A tyrosine, set on a strand among loops rich in asparagine, glycine and leucine, is the landmark of the site considered here. It belongs to the target, a Bacteroidota protein annotated as the ferredoxin subunit of a nitrite reductase or a ring-hydroxylating dioxygenase, possibly represented by a single domain. All structures are computed, and every statement about binding is a prediction drawn from a modelled interface, not a measurement.

The target sequence is: MKQILASFCLLLLLSCSGDDSTNNCNYLLNVGVNTTINLNLPQFSQLMFTSNSVYIPNQGNAGIIVINAGTGLYAWDAADPNHQLTNCSLLTIEGANGKCGCSDENEYSLFTGLSVNNPLPCALKAYRVTPLSNNQYSITN

The starting design, a 70-residue minibinder, is: SDEEFKKIKKEMEELFKAMYEHRKEYLNTPEEKQQFYEHQLEIMLLKYGGENAEKVKKTVEELYEEIVLQ

Backbone model:
């Protein structure tokens, strides 16, 4: 009882410090996202396999990239989080990475959301993925 | 001001064209094109709206008709 209560209080302290990187990274717009994908459909069926990704247009800042990371589906905004949204700052899928079209060539792992070549202050903007029934998932913020 | 909006309009045109080129292969049906329009309108109003909201809306409609619907 005492150790469980103490451990629970410590976990709460860690949760309080969990103000996410989106507050410290203000380059991207807060665009509403509320969509559902179905992996039984041809356009999404690649997501049944680890390391595969798909692009969803017309969501978030520049669309959404979804990857099967093996541990689950991760959903990232397709805009470079280290730039304000501009004509070059749109990410393209290159293997398991997303690459910025700007001259700095920022590149991010779709498995982690973190930059792969140089340390950068902002990780990819994430969206919540919630499993539903029958290979369906909601993607929301 | 009118001069400030001219700069905004140029930025909107450049961004709209880049957004279209980035995903145009996914915009094959009237419904998909309409979703692109609505998404662009949301983006441009968030980024440039405020007192310019009506001018922004008009600009997005013109760009959509000129670039997407042709």
């Amino acid at each position: 009882m005492k150790q469980i209560l103490a451990s629970f209080c410590l976990l709460l302290l860690l949760s309080c410090s969990g103000d996410d990187s989106t507050n410290n990274c203000n380059y991207l717009l807060n665009v509403g996202v509320n969509t559902t994908i179905n992996l039984n459909l041809p356009q999404f069926s690649q997501l049944m396999f680890t390391s595969n990704s798909v692009y969803i247009p017309n969501q978030g800042n520049a669309g959404i990239i979804v990857i099967n990371a093996g541990t689950g589906l991760y959903a990232w905004d397709a805009a470079d989080p280290n730039h304000q949204l501009t004509n070059c700052s749109l990410l393209t899928i290159e293997g398991a990475n997303g690459k910025c079209g700007c001259s700095d060539e920022n590149e991010y792992s779709l498995f982690t959301g973190l930059s792969v070549n140089n340390p950068l202050p902002c990780a990819l903007k994430a969206y919540r993925v919630t499993p539903l029934s029958n290979n369906q998932y909601s993607i929301t913020n | 001001s009118d001069e400030e909006f001219k700069k905004i309009k140029k930025e909107m045109e450049e961004l709209f064209k880049a957004m279209y080129e980035h995903r145009k292969e996914y915009l094959n049906t009237p419904e998909e094109k309409q979703q692109f329009y609505e998404h662009q309108l949301e983006i441009m109003l968030l980024k440039y709206g405020g007192e310019n909201a009506e001018k922004v809306k008009k600009t997005v409609e013109e760009l959509y008709e000129e670039i997407v619907l042709q």

The binder approaches with two helices. The first runs past the target's Tyr55, Pro57 and the stretch from Leu85 to Leu91, while the second faces the target's loops at Leu29 to Val31 and Asn58 to Asn61. Each variant swaps one or two binder residues in the working design, the best one so far, and is judged against it.

The first variant has phenylalanine in place of Leu15, which lies on the first helix against the target's Leu85 and Thr86. The swap is predicted to diminish binding. The ring keeps both neighbours, but the binder's His22 loses its hydrogen bond to the backbone of the target's Leu91, suggesting that the extra bulk shifts the helix.

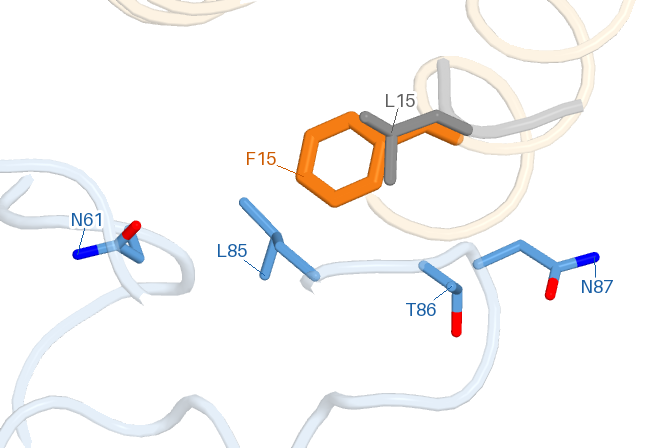
Phenylalanine (orange) in place of Leu15 (gray), with the target's Leu85, Thr86 and Asn87 in blue. Each close-up shows one of several predicted models, with close polar atoms joined by dashes; some don't hold up in repeat predictions, and the text doesn't count them.

On the second helix, leucine is tried in place of Phe36, whose ring rests on the target's Asn58. Predicted binding diminishes sharply, and the binder can no longer be placed with confidence. A flat ring may cover the asparagine in a way that a branched side chain cannot.

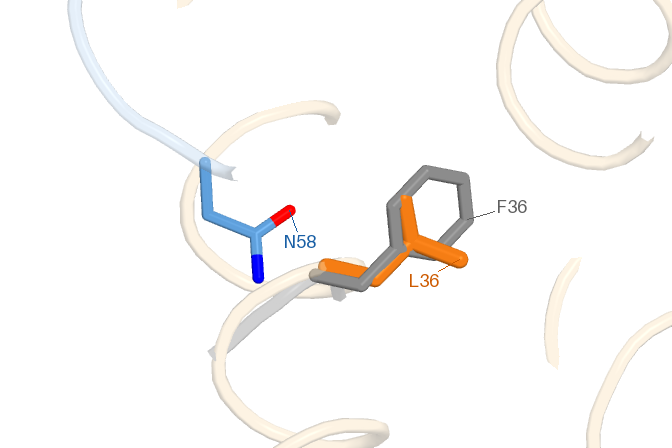
Leucine in place of Phe36, overlaid on the earlier pose beside the target's Asn58.

The next variant combines aspartate in place of Met19 with serine in place of His22. The methionine touches the target's Ala62 and Leu90; the histidine meets its Tyr55 and Leu90 and bonds to the Leu91 backbone. The pair is predicted to diminish binding greatly, leaving no reliable pose. Either swap could be responsible, since one brings charge to a nonpolar patch and the other probably leaves the backbone out of reach.

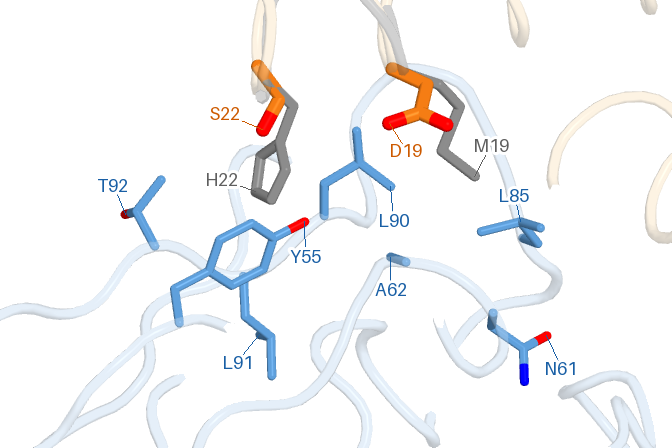
Aspartate in place of Met19 and serine in place of His22, overlaid on the earlier pose near the target's Tyr55, Ala62, Leu90 and Leu91.

Lysine in place of Gln35 comes together with asparagine in place of Leu46. The glutamine only grazes the target's Asn58, while the leucine lies against its Leu29 and Val31. This variant is predicted to boost binding and becomes the working design. Both new residues keep the same neighbours, so the contacts neither explain the gain nor assign it to one swap.

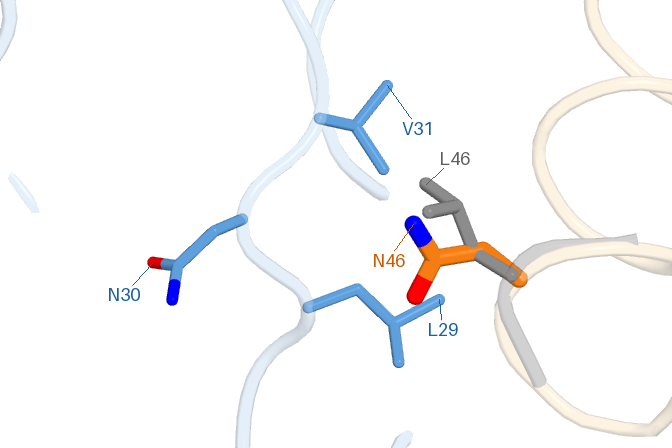
Asparagine in place of Leu46, beside the target's Leu29 and Val31.

Arginine in place of His22 is then paired with glutamine in place of Lys35. The histidine now touches the target's Leu90 and bonds to its Leu91 backbone, and the lysine brushes its Asn58. Together the swaps are predicted to diminish binding. Arginine keeps the backbone bond and trades Leu90 for packing and a hydrogen bond with the target's Tyr55. That looks a reasonable exchange, so the cost may lie in losing the lysine, though the two are not separated.

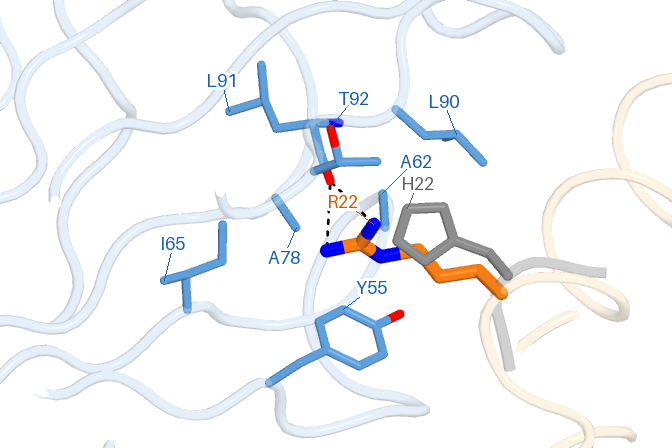
Arginine in place of His22, among the target's Tyr55, Leu90 and Leu91.

Another variant has only glutamine in place of His22, the partner of the target's Leu90 and Leu91. The swap is predicted to diminish binding severely. Glutamine still touches Leu90 but misses the Leu91 backbone, which suggests that this hydrogen bond matters and that being polar is not enough to make it.

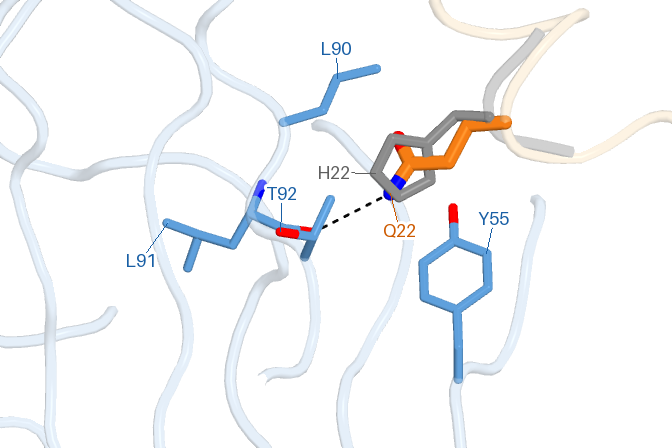
Glutamine in place of His22, near the target's Tyr55, Leu90 and Leu91.

Tyrosine in place of Arg23 accompanies phenylalanine in place of Lys47. The arginine lies against the target's Tyr55 and Pro57, bonding to that tyrosine and to the Ala62 backbone; the lysine touches the target's Leu29 and bonds to its Leu85 backbone. Binding is predicted to diminish greatly, and no convincing pose emerges. Rigid rings may fit poorly where flexible chains lay, but the fault could belong to either.

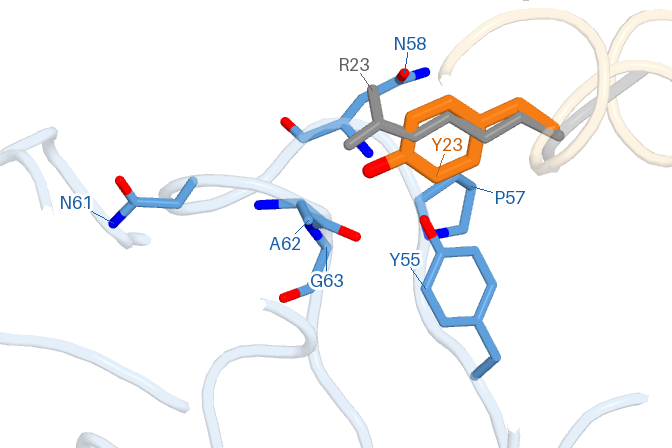
Tyrosine in place of Arg23, overlaid on the earlier pose near the target's Tyr55, Pro57 and Ala62.

Lysine in place of Glu42 reverses a charge on the second helix, beside the target's Val31. Predicted binding is essentially unchanged, and the working design stands. Lysine also touches the valine, and the binder's His22 gains a hydrogen bond to the target's Tyr55. The contact with valine probably relies on the carbon stem that both side chains share.

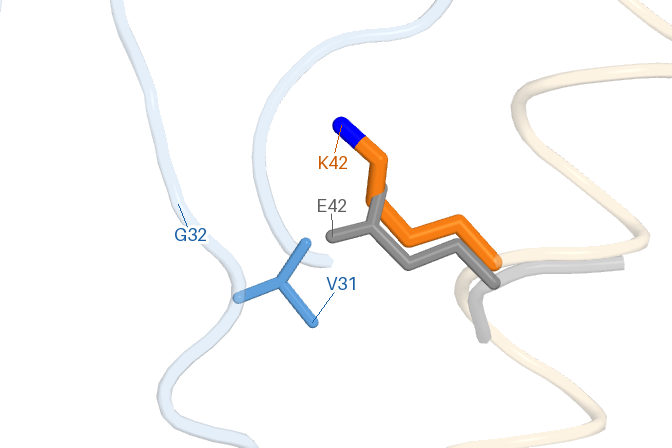
Lysine in place of Glu42, beside the target's Val31 and Gly32.

The following variant has asparagine in place of His39 and arginine in place of Lys47. The histidine sits against the target's Asn58 and Gln59 and bonds to its Gly60 backbone, while the lysine bridges its Leu29 and Leu85. Although both swaps are chemically modest, they are predicted to diminish binding steeply, and the pose becomes uncertain. Backbone hydrogen bonds depend on precise reach, which either swap may upset.

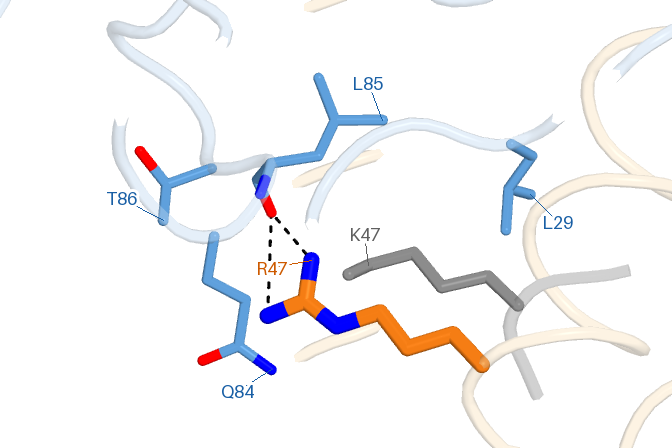
Arginine in place of Lys47, near the target's Leu29 and Leu85.

Glycine in place of Ala18 and alanine in place of Phe36 trim the side chains that touch the target's Asn87 and Asn58, respectively. The pair is predicted to diminish binding heavily, with no dependable placement. Losing the ring could suffice, given the result with leucine, but glycine also tends to loosen a helix.

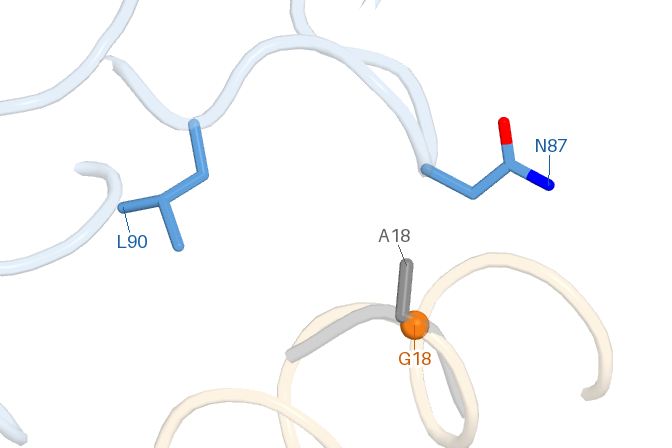
Glycine in place of Ala18, near the target's Asn87 and Leu90.

Leucine in place of His39 alters only the residue that meets the target's loop from Asn58 to Gly60. Predicted binding diminishes greatly, and the model finds no secure arrangement. Leucine cannot bond to the Gly60 backbone and probably suits this polar loop poorly.

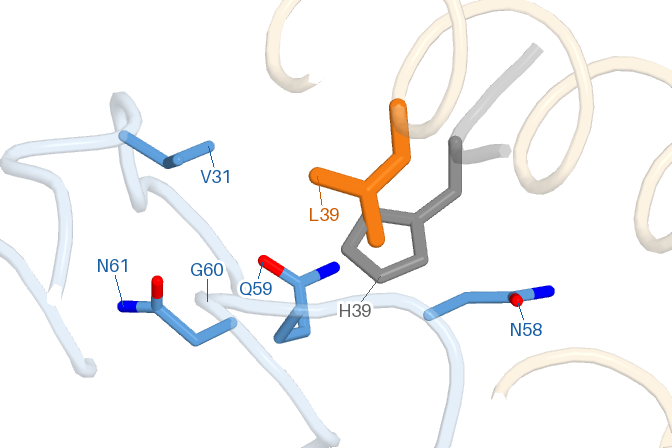
Leucine in place of His39, beside the target's Asn58, Gln59 and Gly60.

Back on the first helix, leucine is tried in place of Tyr26, which lies against the target's Tyr55 and Pro57. This swap is predicted to diminish binding drastically, again without a trustworthy pose. Aromatic rings pair well with both tyrosine and proline, and leucine likely lacks the breadth to cover the two.

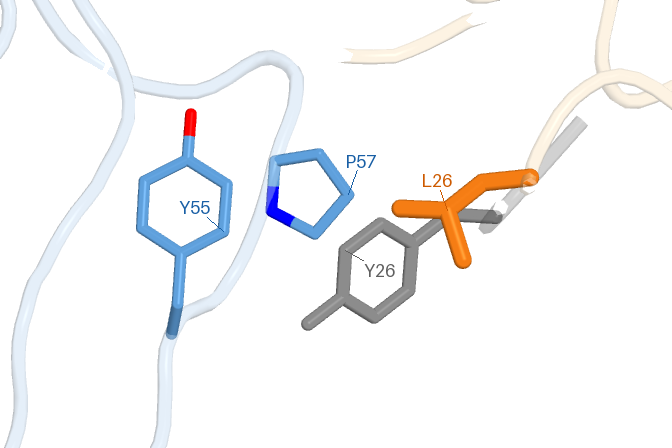
Leucine in place of Tyr26, near the target's Tyr55 and Pro57.

Phenylalanine in place of His39 offers a different ring to the target's Asn58, Gln59 and Gly60. A large drop in binding is predicted, and the placement is unresolved. A ring alone appears insufficient: taken with the leucine and asparagine variants, the result points to a need for both histidine's shape and its hydrogen-bonding nitrogens.

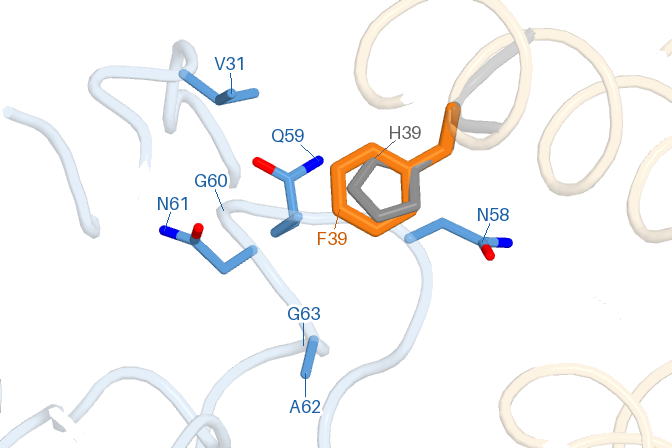
Phenylalanine in place of His39, overlaid on the earlier pose at the target's loop from Asn58 to Asn61.

Aspartate in place of Met19 is next combined with leucine in place of Asn46. The methionine now touches the target's Ala62, Leu85 and Leu90, and the asparagine its Leu29 and Val31. The combination is predicted to diminish binding sharply and yields no credible pose. Aspartate is the likelier cause, since it would bury a charge among nonpolar groups, whereas the starting design accommodates the leucine.

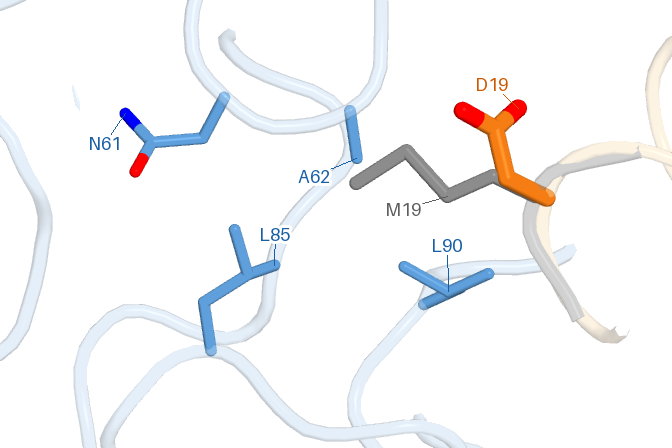
Aspartate in place of Met19, overlaid on the earlier pose among the target's Ala62, Leu85 and Leu90.

Leucine in place of Asn46 is also tried alone, against the target's Leu29 and Val31. It is predicted to boost binding and is carried forward. Both contacts persist, now with a hydrophobic partner that presumably suits them better, and the binder's His22 gains a hydrogen bond to the target's Tyr55. The result implicates aspartate in the preceding loss. Because the working design now differs from the start only by Lys35, it also credits that lysine with the earlier gain.

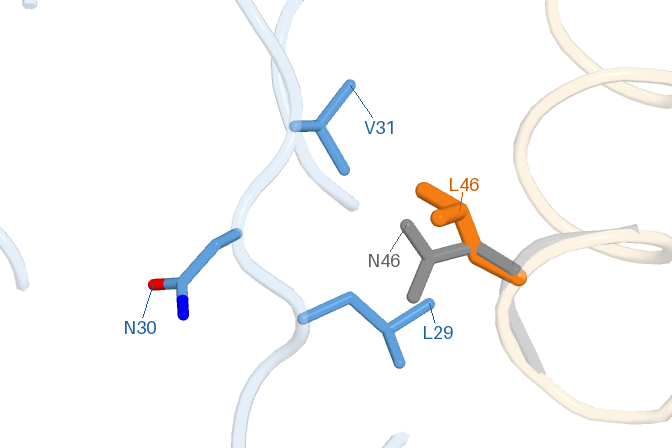
Leucine in place of Asn46, beside the target's Leu29 and Val31.

Another variant has asparagine in place of both Glu42 and Lys47. The glutamate now skims the target's Val31 and Gly32, while the lysine still reaches its Leu29 and the Leu85 backbone. Binding is predicted to diminish greatly, with the pose left in doubt. Two short polar side chains may cover this nonpolar edge poorly, although their separate effects are unknown.

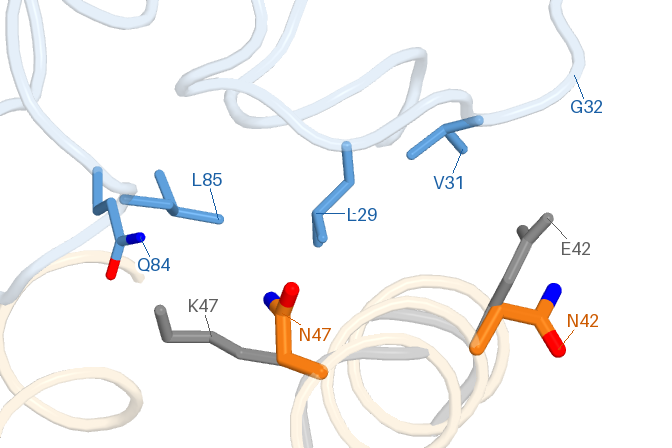
Asparagine in place of Glu42 and Lys47, overlaid on the earlier pose near the target's Leu29, Val31 and Leu85.

Arginine in place of His22 is now joined by serine in place of Arg23. Both old residues pack against and bond to the target's Tyr55; the histidine also meets its Leu90 and Leu91, and the arginine its Pro57 and Ala62. The pair is predicted to boost binding and enters the working design. Arg22 lies against Tyr55 and keeps the Leu91 backbone bond, while Ser23 only brushes Tyr55 and Pro57. The lost hydrogen bonds make the gain hard to explain from contacts. A small neighbour may give Arg22 room and spare it an adjacent positive charge, but the earlier Arg22 variant also differs at positions 35 and 46.

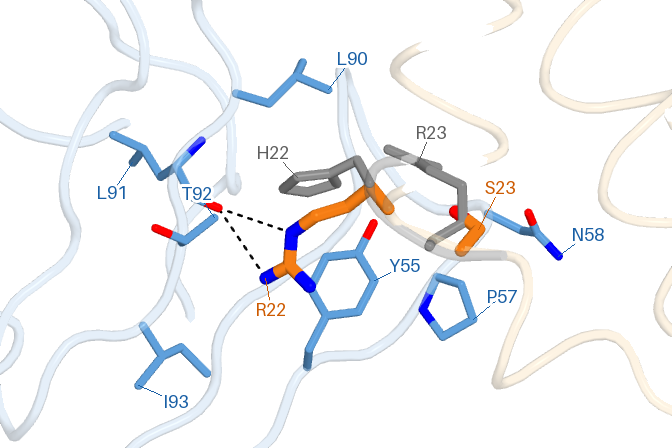
Arginine in place of His22 and serine in place of Arg23, near the target's Tyr55, Pro57 and Leu91.

Leucine is then tried in place of Lys47, which touches the target's Leu29 and bonds to its Leu85 backbone. Predicted binding stays about level, and lysine is retained. Leucine keeps the Leu29 contact without the hydrogen bond, so nonpolar packing seems sufficient here. The earlier losses involving this position therefore need not stem from that bond.

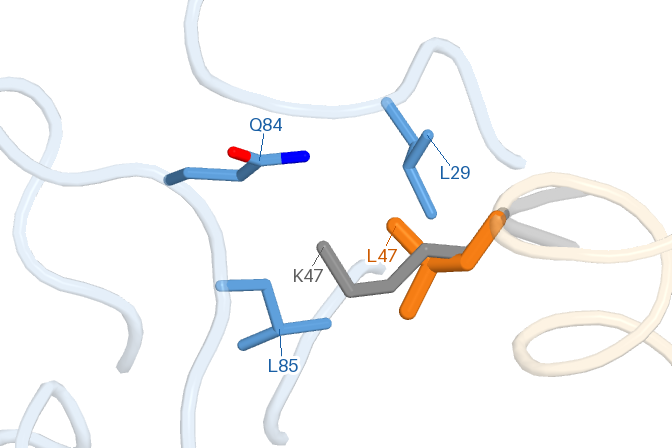
Leucine in place of Lys47, near the target's Leu29 and Leu85.

Phenylalanine in place of Leu27 comes with glutamine in place of Phe36. The leucine, in a binder loop, scarcely reaches the target's Asn58, on which the old ring rests. These swaps are predicted to diminish binding and are not adopted. Phe27 meets the target's Pro57 and Asn58, and Gln36 still touches Asn58. However, the binder's Met19 loses the target's Ala62 and Leu85, and its Ile43 loses Val31, suggesting that the binder tilts away from these nonpolar residues.

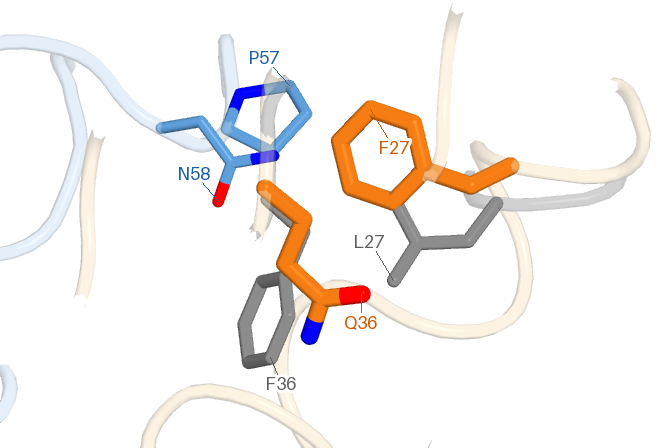
Phenylalanine in place of Leu27 and glutamine in place of Phe36, beside the target's Pro57 and Asn58.

The best design overall thus carries arginine in place of His22, serine in place of Arg23 and lysine in place of Gln35. It has a confidently modelled interface and is predicted to bind far better than the starting design.

Its sequence is: SDEEFKKIKKEMEELFKAMYERSKEYLNTPEEKQKFYEHQLEIMLLKYGGENAEKVKKTVEELYEEIVLQ

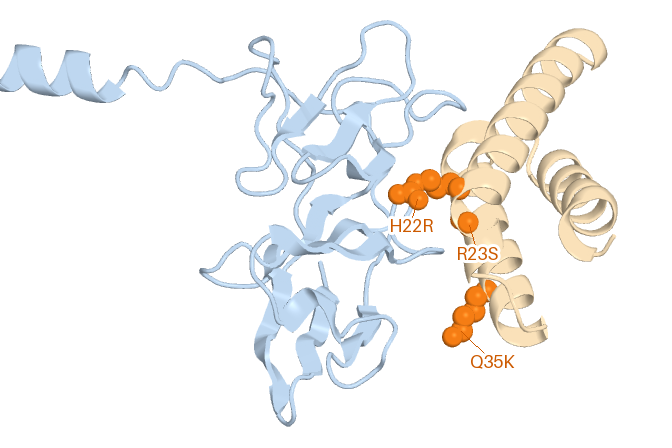
The final complex, with the target in pale blue, the binder in pale orange and the side chains that differ from the start as orange spheres.

Against this target, the predictions favor a binder that combines aromatic cover with well-placed backbone hydrogen bonds. The binder's Tyr26 should lie over the target's Tyr55 and Pro57, and its Phe36 over Asn58. His39 should reach the target's Gly60 backbone, and position 22 its Leu91 backbone, with histidine or, preferably, arginine accompanied by Ser23. Nonpolar side chains complete the interface: the binder's Leu15 and Met19 against the patch around the target's Leu85 and Leu90, and its Ile43 and Leu46 around Leu29. Lysine is favored at binder position 35 for reasons the contacts do not reveal, while position 42 accepts glutamate or lysine and position 47 lysine or leucine. The predictions weigh against extra bulk at binder position 15, aspartate at 19, glutamine at 22, asparagine at 46, a nonpolar replacement for His39, and giving up the ring at either 26 or 36.